User: The target is an inorganic diphosphatase from Eubacteriales, with this sequence: MKRSVTVIVDRPLGSTHPAHPGLVYPVNYGYVPGVIAADGEEQDAYILGSDEPVRQFTGVLAAVVYRRDDVEEKWVVVPVDADFTEAEIARLIDFQEQYFNSTVHLCGD

The starting binder is an antibody Fv: VH: QVQLVESGGNVVQPGRSLRLSCTASGFTFSDHSMHWVRQAPDKGLEWVAIIDYKTGKKFYADSVKGRFTISRDNSKDTLYLQMNSLRAEDTAVYYCAKEAKGTGPHVAMDVWGQGTTVTVSS VL: DIQMTQSPSTLSASVGDRVTITCRASQSVKKALAWYQQKPGKAPKLLIYKASSLESGVPSRFSGSGSGTEFTLTISGLQPDDFATYYCQQSYDRITFGQGTKVEIK

A model of the two together, with the target as the first chain:
Amino acid sequence: MKRSVTVIVDRPLGSTHPAHPGLVYPVNYGYVPGVIAADGEEQDAYILGSDEPVRQFTGVLAAVVYRRDDVEEKWVVVPVDADFTEAEIARLIDFQEQYFNSTVHLCGD
Amino acid sequence: QVQLVESGGNVVQPGRSLRLSCTASGFTFSDHSMHWVRQAPDKGLEWVAIIDYKTGKKFYADSVKGRFTISRDNSKDTLYLQMNSLRAEDTAVYYCAKEAKGTGPHVAMDVWGQGTTVTVSS
Amino acid sequence: DIQMTQSPSTLSASVGDRVTITCRASQSVKKALAWYQQKPGKAPKLLIYKASSLESGVPSRFSGSGSGTEFTLTISGLQPDDFATYYCQQSYDRITFGQGTKVEIK
Repeated sequence: MKRSVTVIVDRPLGSTHPAHPGLVYPVNYGYVPGVIAADGEEQDAYILGSDEPVRQFTGVLAAVVYRRDDVEEKWVVVPVDADFTEAEIARLIDFQEQYFNSTVHLCGD
Repeated sequence: QVQLVESGGNVVQPGRSLRLSCTASGFTFSDHSMHWVRQAPDKGLEWVAIIDYKTGKKFYADSVKGRFTISRDNSKDTLYLQMNSLRAEDTAVYYCAKEAKGTGPHVAMDVWGQGTTVTVSS
Repeated sequence: DIQMTQSPSTLSASVGDRVTITCRASQSVKKALAWYQQKPGKAPKLLIYKASSLESGVPSRFSGSGSGTEFTLTISGLQPDDFATYYCQQSYDRITFGQGTKVEIK
């Protein structure tokens, strides 16, 4: 059984980053309260499989994004029972990950 | 050898227009978002505008929105700032700046020009 | 708008001193913070991005720390080249600079 995760959304699906006019979020993006990443901030997470902007999402940890040029990882959270391949995840997060040297690793059984 | 050179600064009366240029060399200009930042005499830095390298979308500081237009011509490796309806408070040194690659949503400006001076006085 | 407030406004120090400059945000900017150095008549120079990442070519005596609403720039072992004005800049919501901190020779 994959890890249950709650994400607080601070970049809703369809929103534009307020300092980056070309950065539109095609997915909900946020952070996991209480989980501290290597950079000392709460763990950032992409939400896939949700078609509407939300303020909060509870799902399962499906993948981890490792950035070779950054100390922090990003989580990928999906609905329970959703099934995503590495290639699908990579395509869906490329809007932001294209700026980094990153790889996607599927979690667990 | 990455370099940005601004030009077009001048002394003008309030209400007039001025166009600044910034010529880039030593890097692939079309791959980078670009900014204008200004500094009034003996004052701090004030961000003015951004143009996104990929989409061409633009944001402006509230103090200049509706009066200034940022644009670029990638075939000439040149950034522009069209400044209309100039006011005394627009008096400043204007810098163009290159956004650092690989910072994602965290904006940092890693290369700056030496600036061009705009003076708006009656 | 997110206001960025630096303290102190002016700081007198001697070569070899440890200098700390504070930048406070009116609301959380997470890690979206950069530090710049500017000498009179010169363009700003990037020192630190993402709150604590050292820009290439910047001496290791410069360090950044903090997140959320409070950030520090520290210069360990101040050198003659470090007398300048320092600015913080956030990019969490729009882009704003602090008002600057001038570091002067004592």

Where do they meet?

Reply: The structures here are computed, and every change in binding is a prediction, not a measurement. Numbering runs sequentially along each chain.

The heavy-chain CDR-H2 and CDR-H3 loops meet the target's Thr16 to Gly22 loop and the region from Gln96 to Phe100. The light chain touches the same target loop and reaches Arg11 and an acidic patch that includes Asp10, Glu41, Asp44 and Asp70.

User: What happens with heavy-chain Asp52Gly and light-chain Arg94Ala together?

Reply: The modelled interface deteriorates sharply. In the parent sequence, Asp52 in CDR-H2 rests against target Gly22, while Arg94 in CDR-L3 only grazes target Pro18 and Ala19. The variant cannot be placed reliably, so its contacts are unknown. Glycine removes a side chain and may loosen the loop, but either substitution could be responsible.

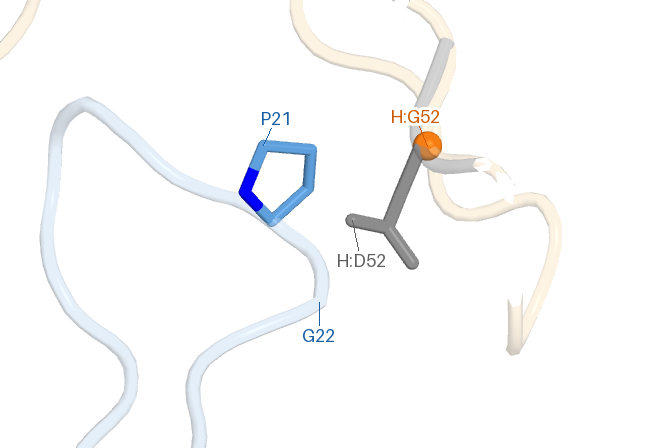
Heavy-chain Asp52Gly, laid onto the parent's pose near target Pro21 and Gly22, with the old side chain gray, the new residue orange and the target blue. Only one of the repeated predictions is pictured each time, with dashes for its possible hydrogen bonds; only those that persist from model to model count as bonds in the text.

User: And heavy-chain Phe59Tyr with light-chain Tyr92Ile?

Reply: The modelled interface deteriorates, again with no dependable pose. Phe59 in CDR-H2 normally covers target Pro18, Ala19 and Pro21. Tyr92 in CDR-L3 lies against target Arg11 and hydrogen-bonds to it through its backbone. Adding a hydroxyl at a nonpolar patch and removing a ring beside an arginine could each be costly.

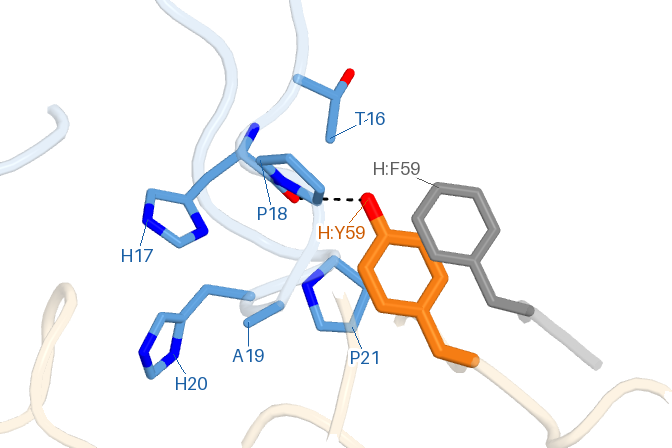
Heavy-chain Phe59Tyr beside target residues Thr16 to Pro21.

User: What about heavy-chain Asp52Asn alone?

Reply: This brings a large deterioration of the modelled interface, and the variant has no trustworthy placement. Asparagine keeps roughly the shape of aspartate but drops the charge. The carboxylate may therefore matter, perhaps in organizing CDR-H2, though its contact with target Gly22 does not show why.

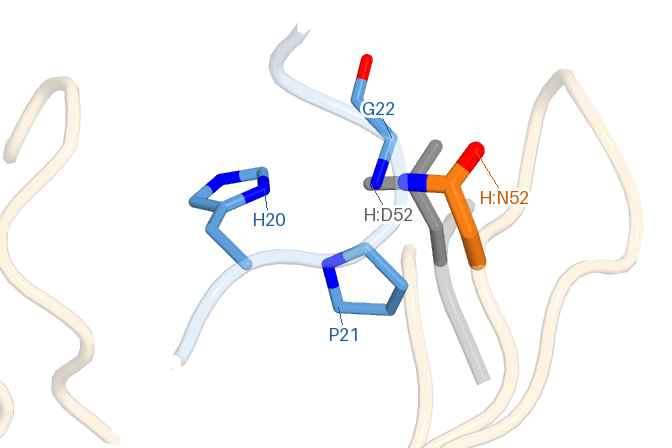
Heavy-chain Asp52Asn near target His20, Pro21 and Gly22.

User: How does light-chain Ser91Asn fare?

Reply: The modelled interface deteriorates. Both serine and asparagine at this CDR-L3 position just brush target His17 and Ala19. Light-chain Arg94 gains a backbone hydrogen bond with target Pro18, while heavy-chain Pro105 loses touch with target His17. The larger side chain may disturb neighbouring loops while adding little itself.

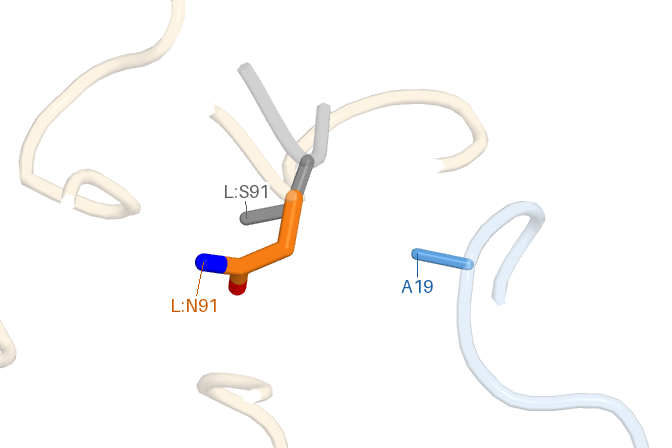
Light-chain Ser91Asn next to target Ala19.

User: What does heavy-chain Phe59Trp do?

Reply: It makes the modelled interface deteriorate severely, leaving no reliable pose. Phenylalanine lies across target Pro18, Ala19 and Pro21, and aromatic rings generally stack well on prolines. Tryptophan is aromatic too, so its bulk or shape is the likelier problem.

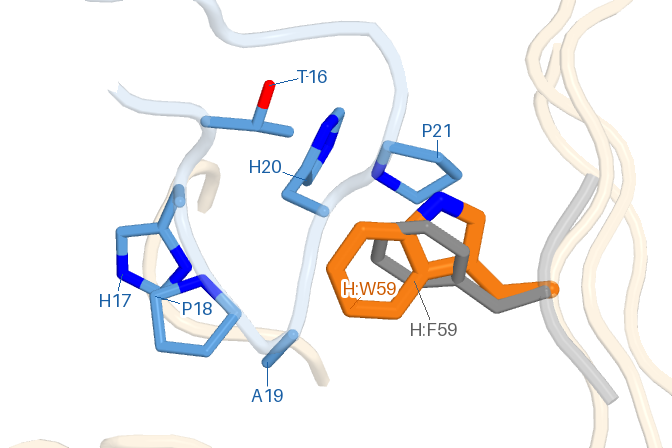
Heavy-chain Phe59Trp alongside the target loop from Thr16 to Pro21.

User: And heavy-chain His106Tyr?

Reply: The modelled interface improves, and this variant becomes the parent sequence. Histidine at this CDR-H3 position has no consistent partner, whereas tyrosine reaches target Phe100, probably giving favourable contact between the rings.

Other contacts shift too. Heavy-chain Phe59 trades target Ala19 for Thr16, heavy-chain Val107 picks up Ala19, and heavy-chain Pro105 leaves His17. Light-chain Ser28 gains a hydrogen bond to target Glu41.

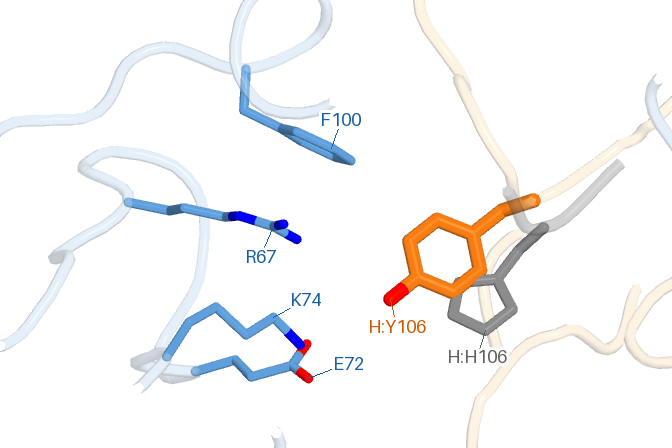
Heavy-chain His106Tyr among target Arg67, Glu72, Lys74 and Phe100.

User: On that background, what about light-chain Ser91Leu?

Reply: The modelled interface deteriorates. Leucine skims target His17 and Ala19 as serine does, and now His20, without settling against them. Some heavy-chain contacts appear, including a backbone hydrogen bond from Thr103 to target Tyr99. However, heavy-chain Pro105 loses target Leu23 and Phe100, and heavy-chain Val107 loses Ala19. Extra bulk here may displace CDR-H3.

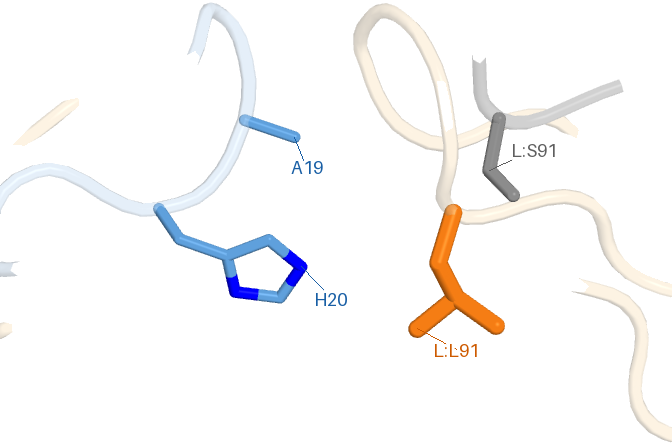
Light-chain Ser91Leu near target Ala19 and His20.

User: What if the heavy chain takes Tyr106Leu?

Reply: The modelled interface deteriorates, so tyrosine stays. Leucine fails to hold the contact with target Phe100. Heavy-chain Pro105 also loses Phe100, and heavy-chain Gly104 loses its backbone hydrogen bond to target His20, although heavy-chain Glu99 gains a bond to that histidine. Being hydrophobic seems insufficient, and tyrosine's reach and flat ring probably matter.

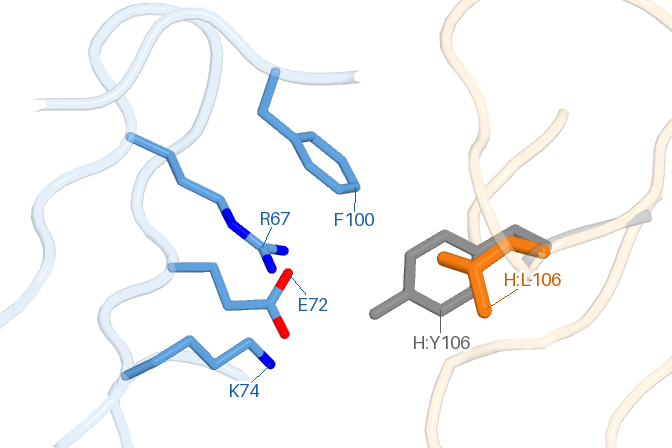
Heavy-chain Tyr106Leu with target Arg67, Glu72, Lys74 and Phe100.

User: How about heavy-chain Gly104Asp with light-chain Arg94Lys?

Reply: The modelled interface deteriorates greatly. Aspartate touches target Tyr99, but glycine's backbone hydrogen bond to target His20 is gone. Lysine, like arginine, is only marginally in contact with target Pro18 and Ala19. Among other losses, light-chain Ile95 leaves Ala19. CDR-H3 may need glycine's small size or flexibility, though the paired substitutions prevent a firm conclusion.

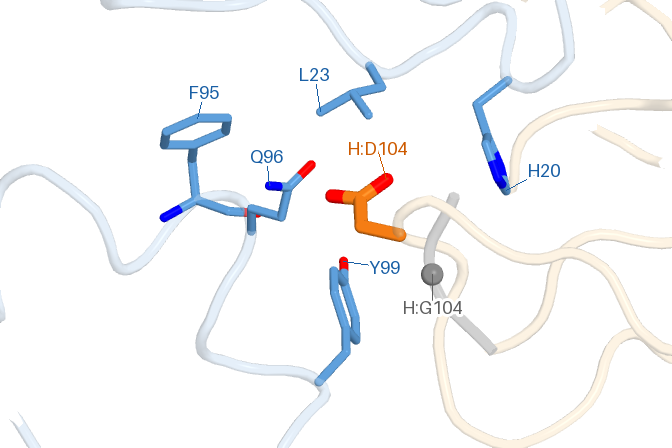
Heavy-chain Gly104Asp amid target His20, Leu23, Phe95, Gln96 and Tyr99.

User: What comes of light-chain Ser28Ala/Ala32Ser?

Reply: The modelled interface improves, and both CDR-L1 substitutions enter the parent sequence. Ala28 gives up serine's hydrogen bond to target Glu41, and position 32 has no lasting target contact before or after. The contacts do not explain the gain, and neither substitution can be credited separately.

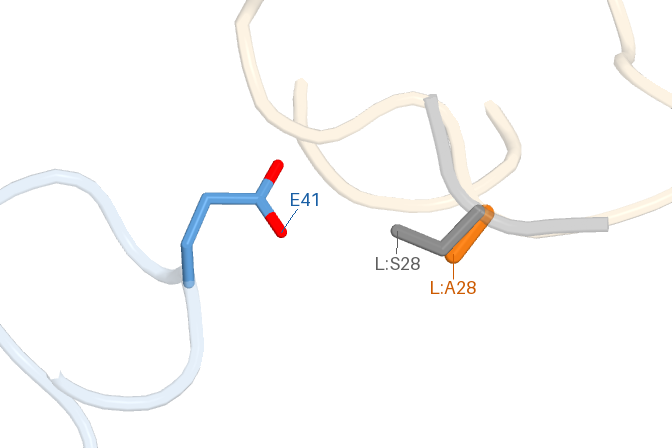
Light-chain Ser28Ala near target Glu41.

User: And light-chain Ser91Arg?

Reply: The modelled interface deteriorates. Arginine does engage the target more than serine, lying against Ala19 and His20 and hydrogen-bonding to the Ala19 backbone and to His20. Yet heavy-chain Val107 and light-chain Ile95 both lose Ala19. Amide, nonpolar and charged replacements all fare worse than serine, which suggests that this position needs to stay small.

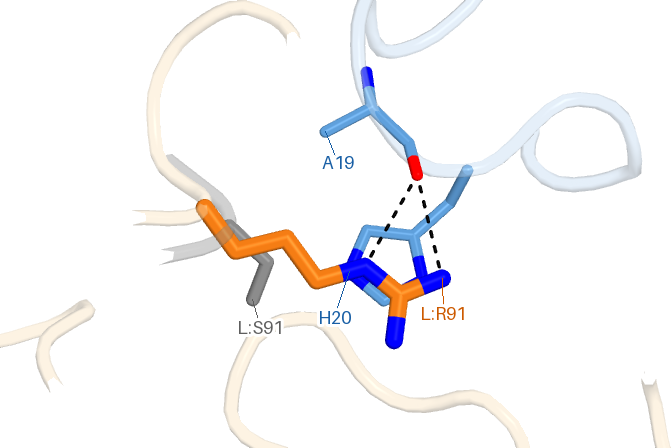
Light-chain Ser91Arg beside target Ala19 and His20.

User: What about heavy-chain Phe59Arg plus light-chain Tyr92Lys?

Reply: There is a steep deterioration in the modelled interface. Of phenylalanine's target partners Thr16, Pro18 and Pro21, arginine retains only Pro21. Lysine keeps the backbone bond to target Arg11, but loses tyrosine's contact along that residue and its hydrogen bond to target Asp10. It also brings a positive charge close to Arg11. Lost packing and repulsion may both contribute.

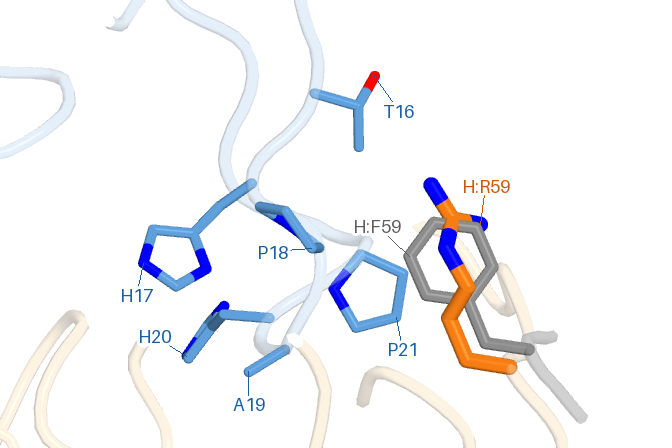
Heavy-chain Phe59Arg facing target residues Thr16 to Pro21.

User: How does heavy-chain Phe59Tyr/Tyr106Met turn out?

Reply: The modelled interface deteriorates by a wide margin. Tyr59 gives up target Thr16 but contacts Pro18 through Pro21 and hydrogen-bonds to the His17 backbone. Met106 still touches target Phe100, but lacks the hydrogen bond to target Glu72 that tyrosine makes in the current parent sequence. Heavy-chain Pro105 moves from target Gln96 and Phe100 to Tyr99. The new contacts apparently fail to offset the losses, and the blame cannot be divided.

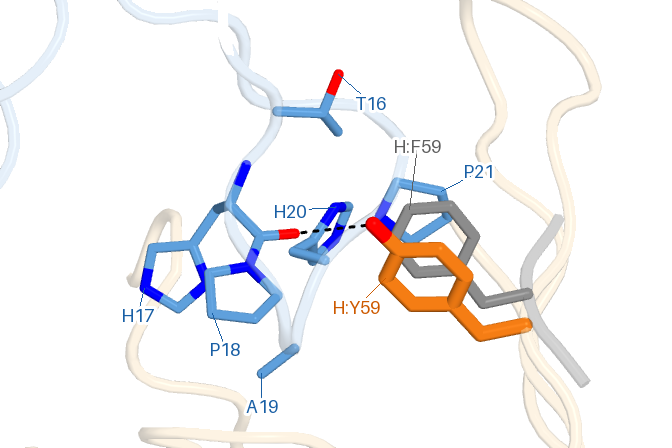
Heavy-chain Phe59Tyr by the target's Thr16 to Pro21 stretch.

User: What does heavy-chain Glu99Met do?

Reply: The modelled interface improves, and methionine is carried forward. This CDR-H3 glutamate hydrogen-bonds to target His20 in some designs, but hardly meets it in the parent sequence. Methionine lies against that histidine. Heavy-chain Asp52 also gains contact with target Pro21, and heavy-chain Pro105 forms a backbone hydrogen bond to target His17. A flexible, neutral side chain may fit the ring better and avoid the cost of burying a charge.

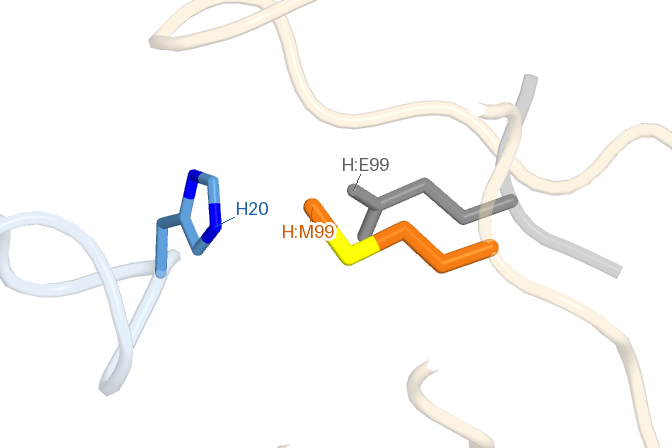
Heavy-chain Glu99Met next to target His20.

User: And heavy-chain Thr103Phe with light-chain Arg94Val?

Reply: The modelled interface improves, so both are kept. Thr103 in CDR-H3 grazes target Tyr99 and Phe100, and phenylalanine grazes only Phe100. Val94 retains a faint contact with target Pro18 but not Ala19. Light-chain Lys30 loses its salt bridge to target Asp10 and its contact with Glu41. These contacts account poorly for the improvement, which belongs to the pair.

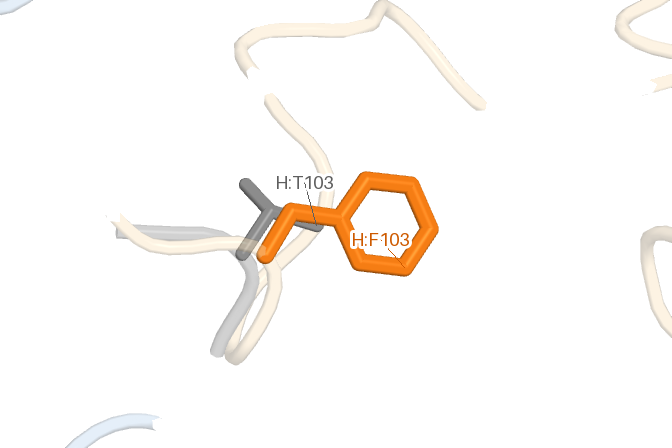
Heavy-chain Thr103Phe, with no target residue close enough to be drawn.

User: Which design is best overall?

Reply: That last variant, whose modelled interface is confidently placed and greatly improved over the start. It carries heavy-chain Glu99Met/Thr103Phe/His106Tyr and light-chain Ser28Ala/Ala32Ser/Arg94Val.

Its sequence is: VH: QVQLVESGGNVVQPGRSLRLSCTASGFTFSDHSMHWVRQAPDKGLEWVAIIDYKTGKKFYADSVKGRFTISRDNSKDTLYLQMNSLRAEDTAVYYCAKMAKGFGPYVAMDVWGQGTTVTVSS VL: DIQMTQSPSTLSASVGDRVTITCRASQAVKKSLAWYQQKPGKAPKLLIYKASSLESGVPSRFSGSGSGTEFTLTISGLQPDDFATYYCQQSYDVITFGQGTKVEIK

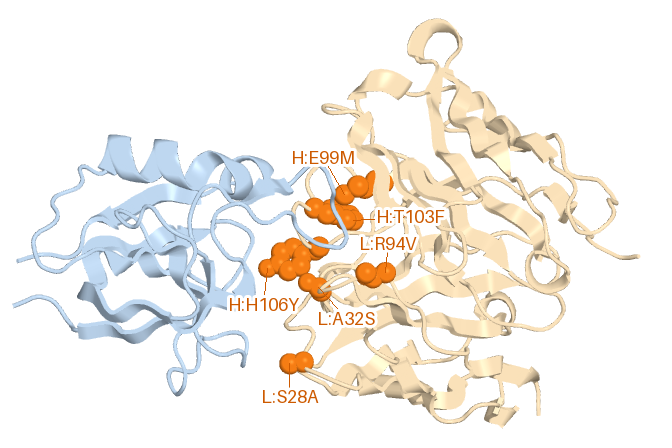
The whole final complex, with the target pale blue, the binder pale orange and side chains that differ from the start as orange spheres.

User: So what does this target want from a binder?

Reply: The predictions favor a close, largely nonpolar fit around the target's Thr16 to Gly22 loop. On the heavy chain, that means Phe59 over the prolines and neutral Met99 and Val107 against His20, with Asp52 supplying a carboxylate beside Gly22. Gly104 and Pro105 bond to the loop through their backbones, while Pro105 and aromatic Tyr106 meet target Phe100.

On the light chain, the favored design keeps a small Ser91, Ile95 against target Ala19, and Tyr92 bonded to target Asp10 and Arg11. Lys30 and Lys50 pair with target Asp44 and Asp70, though neither lysine is tested by substitution.

The predictions argue against asparagine at heavy-chain 52, tryptophan at 59, leucine at 106, and larger residues at light-chain 91. Less certainly, since the evidence comes from paired substitutions, they disfavor any other replacement tried for heavy-chain Phe59, aspartate at heavy-chain 104, and a positive charge beside target Arg11. New hydrogen bonds are not expected to help when they come at the expense of the surrounding packing.